# Mutating a nanobody against the copper chaperone PCu(A)C

Target, PCu(A)C from Dissulfurispira thermophila: MRLRILLIIMAVTVANCVQKPPDIQISDAVTVASPIMHGVVSVFMRISNNGGRDMLVGASTDIDGSVVELHDVKDGKMVKVKGIKIPSHDKIEMIPGGMHIMIFKMPDEIKDGFEFTLYLHFERYGKKAVKLKVVKG

Starting nanobody (VHH): EVQLVESGGGLVQAGGSLRLFCAASGFTVSSYLMAWLRQAPGKRREWVALILSSGTTLYADSVKDRFTISRDNAKNTVSLQMNSLKPEDTAIYFCARFDLPFGPLWGQGTQVTVSS

Predicted complex (target, then binder):
């Protein structure tokens, strides 16, 4: 009796921990430099997930001292957010006027075509590297 | 007051062309990143074309080589020339001003319907 109950509890616990892994792809990525604020760029992209649900919980770059923020729009206002849900078998659109990434403390003089790597930090997928080129406005 | 007004949408056959217009008032379009976005029924809004203050243009892969964004500074308008239209291009098209860090300005949108 006790051993059968333990096996059932262990089997249920193991089954509940097994979720489909997320399958993250990035497309239509674009980085534009702010024409007004020096050392600031905005990043737009499509995040496609062909697997289990995930959460984008942060991002970083290979540029020393840079600061990355995740932004959304609520009630017509841009707000910093701690995470963005990545639903299973769905897409997230980061667009001008919607969800987007802002990067601060980039070099004050960013040349057109400046290359850097953005690391997206997903809760389950882990780190995803995206190579980007800055387009100057 | 600051406004964006889209126009030029309509019904067009696949393979046809259509030109959208975005009239801006209360600001100068050449001072901002201006964008065309679209939203198909049941789908999320996606960006289509960008024009930067410098005049540099950028396109989503799905519309590259078929769509052209441009602006007329004298008329204070942004336009989207859409060629070789496909049923998949059926959507409400929105003009937007991206205004870091102050939040976006949107138009009300114009419907484009591409029939087979």
């Amino acid at each position: 009796m006790r051993l059968r109950i333990l096996l059932i509890i262990m089997a249920v616990t193991v089954a509940n921990c097994v979720q489909k892994p997320p399958d993250i792809q990035i497309s239509d990525a674009v980085t534009v430099a702010s024409p007004i604020m020096h050392g600031v760029v905005s990043v737009f992209m499509r995040i496609s997930n062909n697997g289990g649900r995930d959460m984008l919980v942060g991002a970083s770059t290979d540029i020393d001292g840079s600061v990355v923020e995740l932004h959304d729009v609520k009630d017509g206002k841009m707000v910093k957010v701690k995470g963005i849900k990545i639903p299973s078998h769905d897409k997230i659109e980061m667009i001008p006027g919607g969800m987007h990434i802002m990067i601060f403390k980039m070099p004050d003089e960013i040349k057109d075509g400046f290359e850097f790597t953005l690391y997206l930090h997903f809760e389950r997928y882990g780190k995803k590297a995206v190579k980007l080129k800055v387009v100057k406005g | 007051e600051v406004q964006l007004v889209e126009s030029g949408g309509g019904l067009v056959q696949a393979g046809g062309s259509l030109r959208l217009f975005c009239a801006a008032s209360g600001f100068t379009v050449s001072s901002y990143l201006m964008a065309w976005l679209r939203q198909a029924p049941g789908k999320r809004r996606e960006w289509v074309a960008l024009i930067l203050s410098s005049g540099t243009t950028l396109y989503a892969d799905s519309v590259k080589d078929r769509f052209t964004i441009s602006r007329d500074n004298a008329k204070n308008t942004v336009s989207l020339q859409m060629n070789s239209l496909k049923p998949e291009d059926t959507a409400i098209y929105f003009c937007a001003r991206f205004d870091l860090p102050f939040g976006p300005l949107w138009g009300q949108g114009t419907q484009v319907t591409v029939s087979s």

The site is a largely hydrophobic surface of strands and loops, including target V30, V32, F44, I95, P96 and V135. All three binder CDRs reach it, as does the framework, whose R44 and E46 form salt bridges with target D90 and R46. Numbering is sequential along each chain and follows no antibody scheme.

All structures and outcomes here are computed, and none has been checked by experiment. Each mutant is built on and compared with the reference, the best design so far.

## L33R+G55K

What happens when arginine enters CDR1 and lysine enters CDR2?

Result: Predicted binding is improved, and this mutant becomes the reference. Binder L33 rests on target V32 and P96. Arginine keeps V32, trades P96 for P35 and hydrogen-bonds to the target backbone at A33 and G137. Position 55 makes no lasting contact either way, so the new bonds are a plausible cause, though neither mutation is tested alone.

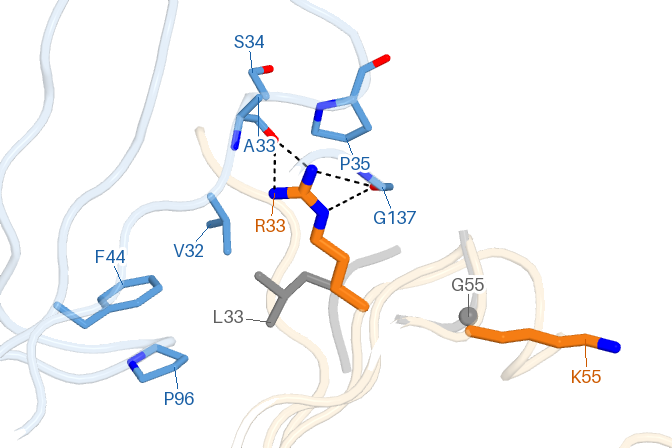
L33R+G55K near target V32, A33, P35, P96 and G137, with old side chains gray, new ones orange and target residues blue. Each close-up shows one of several predicted models, with close polar atoms joined by dashes; a bond that most other predictions lack is treated as absent in the text.

## L52G

How does removing this CDR2 side chain affect the design?

Result: Predicted affinity is far lower. Binder L52 lies against target V32, V135 and G137, whereas the mutant cannot be placed reliably. Glycine probably leaves the two valines without a hydrophobic partner.

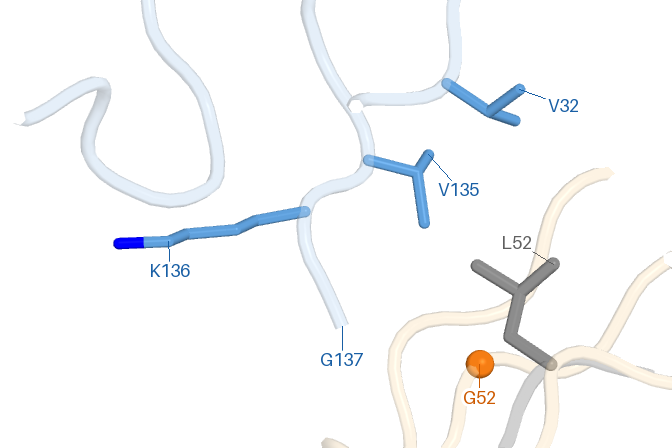
L52G beside target V32, V135 and G137.

## A35F

What follows when a small CDR1 residue becomes aromatic?

Result: The mutation is predicted to be severely damaging. Binder A35 has no consistent target contact, and the mutant yields no trustworthy complex. The ring may simply lack room.

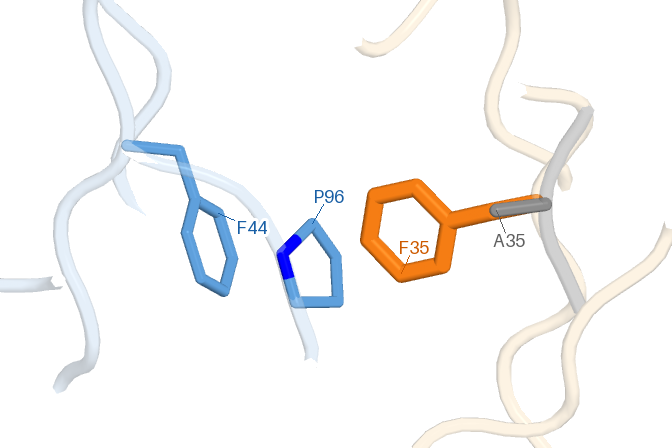
A35F near target F44 and P96.

## F98D

What does exchanging a CDR3 ring for an acid do?

Result: The exchange is computed to be strongly unfavorable. Binder F98 sits against target F44 and P96, while aspartate leaves the binding mode uncertain. Burying a charge on this nonpolar patch is probably costly.

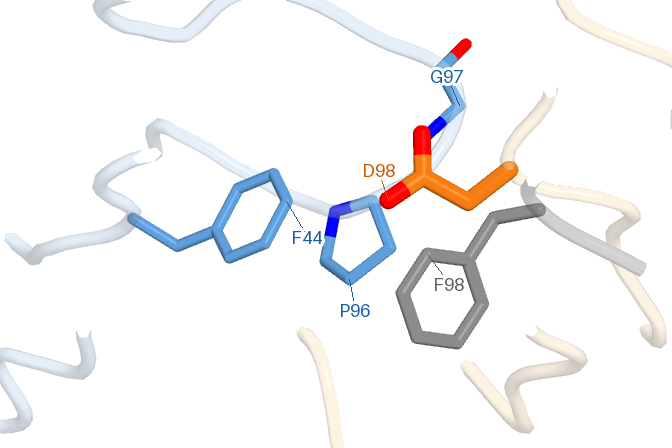
F98D with target F44, P96 and G97.

## R33N+L58F

How does a shorter polar residue in CDR1 combine with a ring in CDR2?

Result: Predicted binding is greatly reduced. In the reference, binder R33 bonds to the target backbone and binder L58 covers target V30 and V135. The mutant has no dependable placement. Asparagine may be too short or phenylalanine too bulky, but their effects cannot be separated.

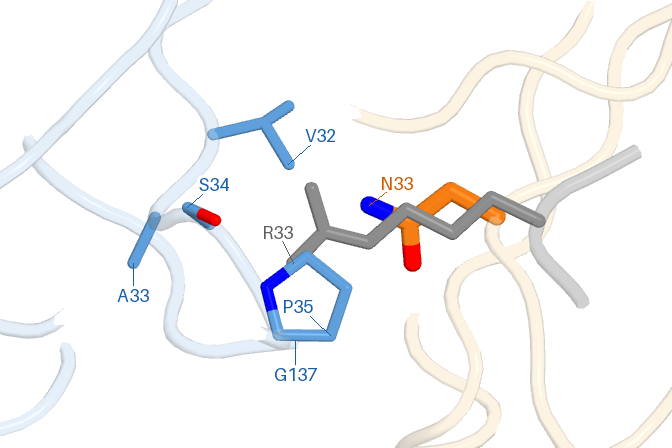
R33N near target V32, A33, P35 and G137.

## S54D+G103H

What comes of aspartate in CDR2 together with histidine in CDR3?

Result: The pair is predicted to be tolerated, with binding about unchanged, and the reference stays. Binder residue 54 touches target G137 in both forms, and residue 103 has no regular partner in either. Binder R33 adds a hydrogen bond to the backbone of target K136, without evident benefit.

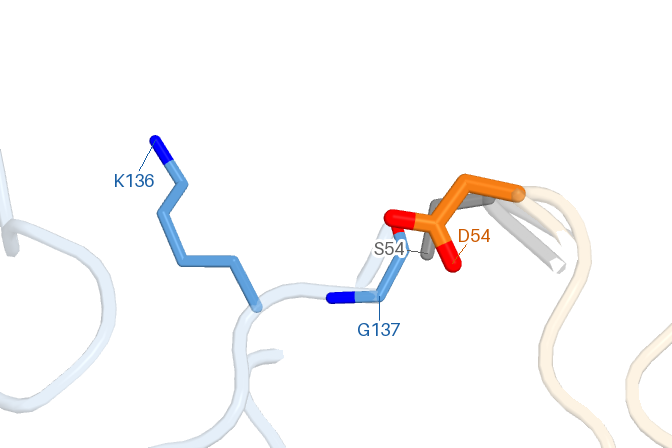
S54D beside target K136 and G137.

## L58Y

How does tyrosine fare in place of this CDR2 leucine?

Result: Predicted affinity is much lower. Binder L58 fits against target V30 and V135, but no convincing complex emerges with tyrosine. The valines may suit a compact aliphatic group better than a long, rigid ring.

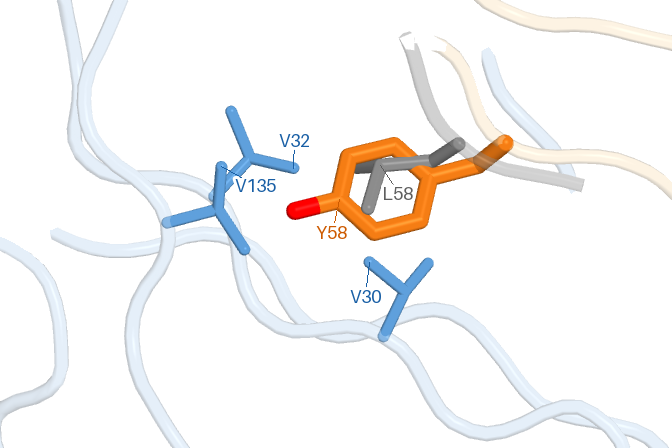
L58Y with target V30, V32 and V135.

## L100F

What if a CDR3 leucine becomes phenylalanine?

Result: The mutation is predicted to be advantageous and joins the reference. Leucine reaches only target M78, while phenylalanine also meets target M37, H71, M102 and F104. Flexible methionines and aromatic neighbors suit a ring, which likely fills this pocket better. Binder A35 also gains contact with target P96.

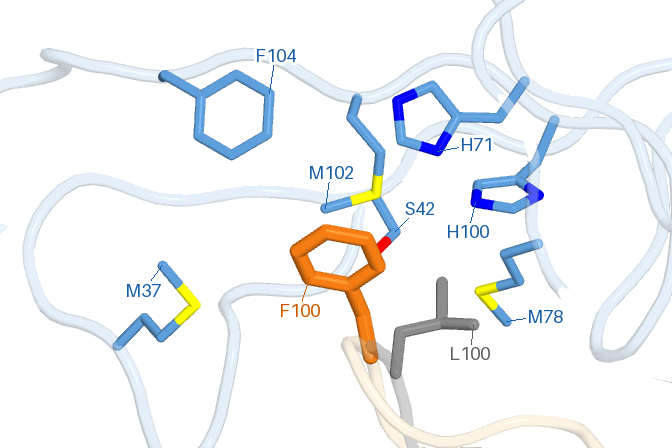
L100F among target M37, H71, M78, M102 and F104.

## F98W

What is the effect of enlarging this CDR3 ring?

Result: Predicted binding is reduced. Tryptophan keeps target F44 and P96 and adds V32. However, binder A35 loses target P96, and binder F100 loses target H71 and F104. The larger ring seems to gain its contact by displacing its neighbors.

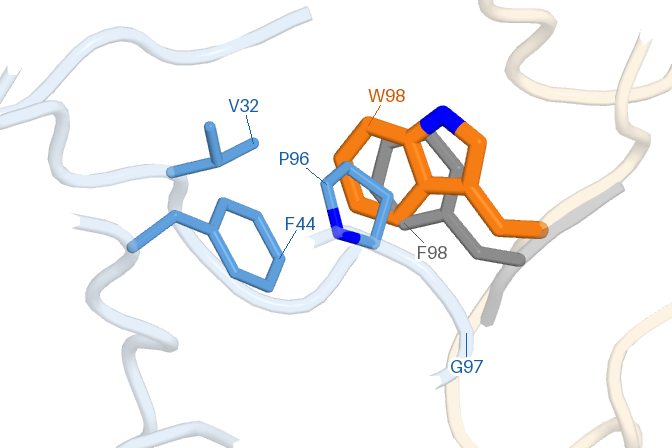
F98W near target V32, F44 and P96.

## R33F

How does phenylalanine compare with arginine in CDR1?

Result: It is computed to be highly unfavorable. Binder R33 leans on target P35 and bonds to the backbone of target A33, while the mutant finds no clear placement. A phenyl ring cannot make that bond, but neither can the starting leucine, so shape probably matters too.

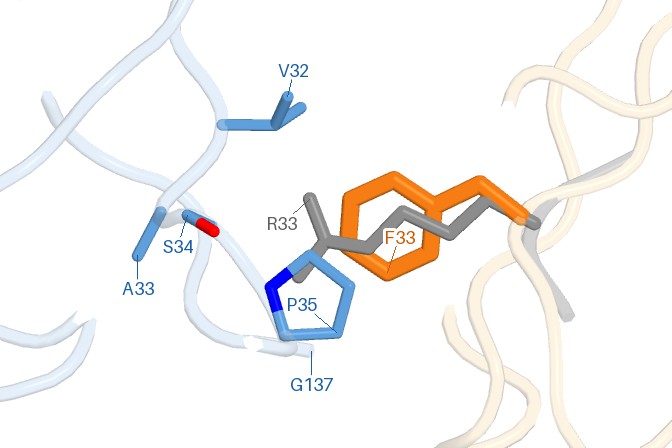
R33F beside target V32, A33 and P35.

## L58W

What does tryptophan do at this CDR2 position?

Result: Predicted binding is sharply reduced. The leucine's fit against target V30 and V135 gives way to an unresolved binding mode. Together with tyrosine, this suggests too little space for large rings.

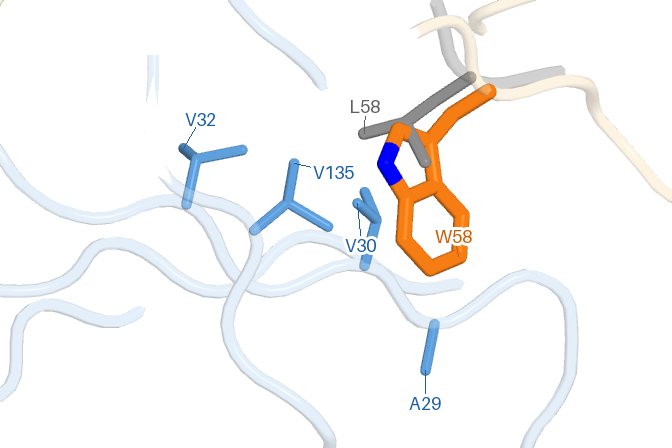
L58W near target A29, V30, V32 and V135.

## G103S

What happens when a CDR3 glycine gains a small polar side chain?

Result: Predicted affinity is higher, and serine is carried into the reference. Both residues only graze target G76, and binder P104 loses its contact with target V73. The contacts do not explain the gain.

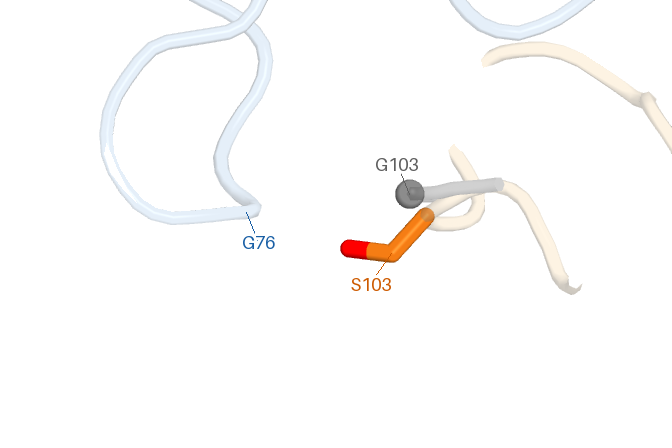
G103S next to target G76.

## L52N+F98L

How does the design respond to an amide in CDR2 and a smaller hydrophobic residue in CDR3?

Result: The pair is predicted to be very damaging. Binder N52 keeps target V135, loses V32 and G137, and hydrogen-bonds to target D112 and the K136 backbone. Binder L98 keeps target P96 but loses F44. Other contacts shift too: binder T56 bonds to target D112, while binder R33 and W47 lose target P35 and I95, respectively. The new bonds apparently cannot replace the lost packing, though neither mutation can be singled out.

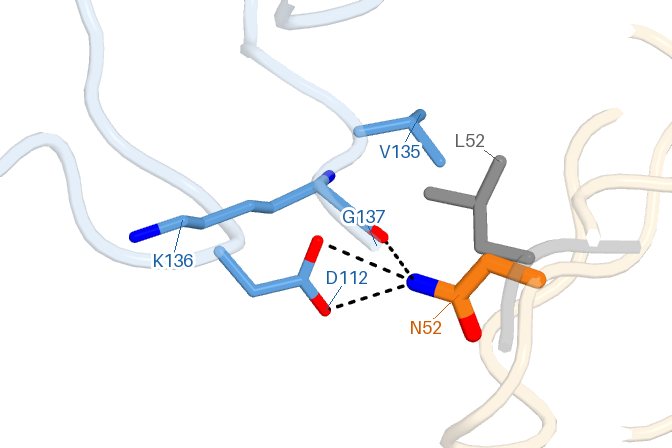
L52N with target D112, V135, K136 and G137, the old binder overlaid on the new pose.

## S53F+F98W

What if phenylalanine in CDR2 accompanies the CDR3 tryptophan?

Result: Predicted affinity is far lower. In the reference, binder S53 just brushes target G137, and binder F98 meets target F44 and P96. The mutant's arrangement is too uncertain to read. Since F98W alone costs less in an earlier reference, S53F may add a penalty of its own.

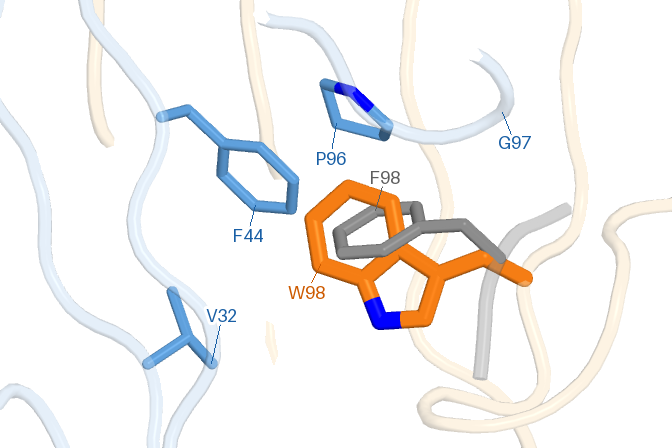
F98W with target V32, F44, P96 and G97.

## P104G

What follows from swapping this CDR3 proline for glycine?

Result: The swap is computed to be strongly unfavorable. Proline rests on target G97, which glycine hardly reaches. Binder F100 also loses target M78 and F104, and binder L37 loses target I95. Proline's rigidity may hold the loop in position for its neighbors.

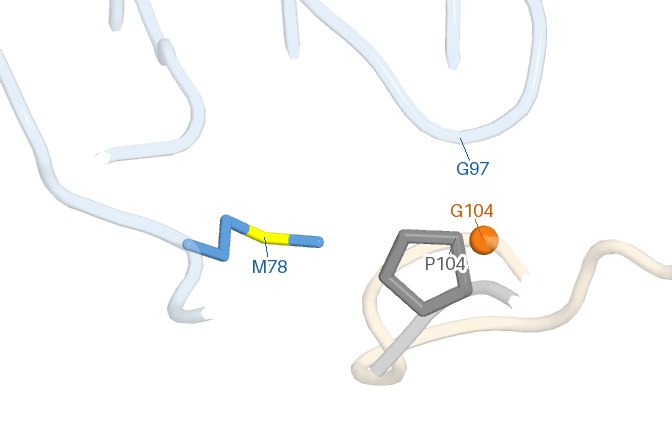
P104G near target M78 and G97.

## The final design and what the target wants

The best design is L33R+G55K+L100F+G103S: EVQLVESGGGLVQAGGSLRLFCAASGFTVSSYRMAWLRQAPGKRREWVALILSSKTTLYADSVKDRFTISRDNAKNTVSLQMNSLKPEDTAIYFCARFDFPFSPLWGQGTQVTVSS

Its predicted binding is greatly improved over the start, and its interface is modelled with moderate confidence.

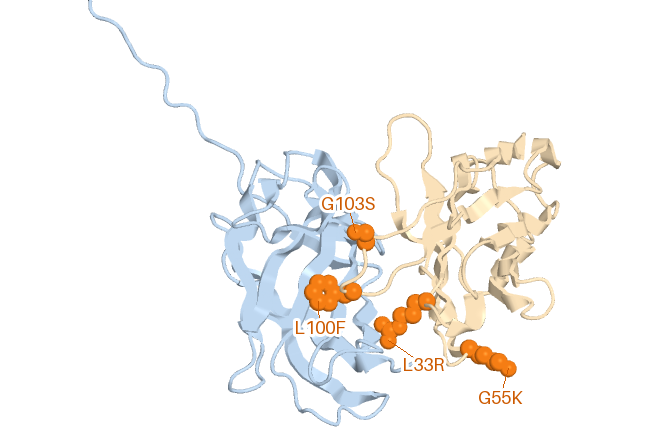
The whole final complex, with the target pale blue, the binder pale orange and side chains that differ from the start as orange spheres.

The predictions favor hydrophobic side chains sized to each patch. Binder L52 and L58 suit the surface formed by target V30, V32 and V135. Binder F98 suits target F44 and P96, and binder F100 suits the pocket of methionines and aromatics. Around these, the models favor an arginine at binder position 33 that reaches the target backbone (introduced together with K55), proline at 104 and, for unclear reasons, serine at 103. The framework salt bridges and binder W47 also contribute contacts, but no mutant tests them.

The predictions argue against phenylalanine at binder positions 33 and 35, large rings at 58, glycine at 52 or 104, and aspartate or tryptophan at 98. An added contact is a poor guide by itself, because it can cost packing elsewhere in the interface.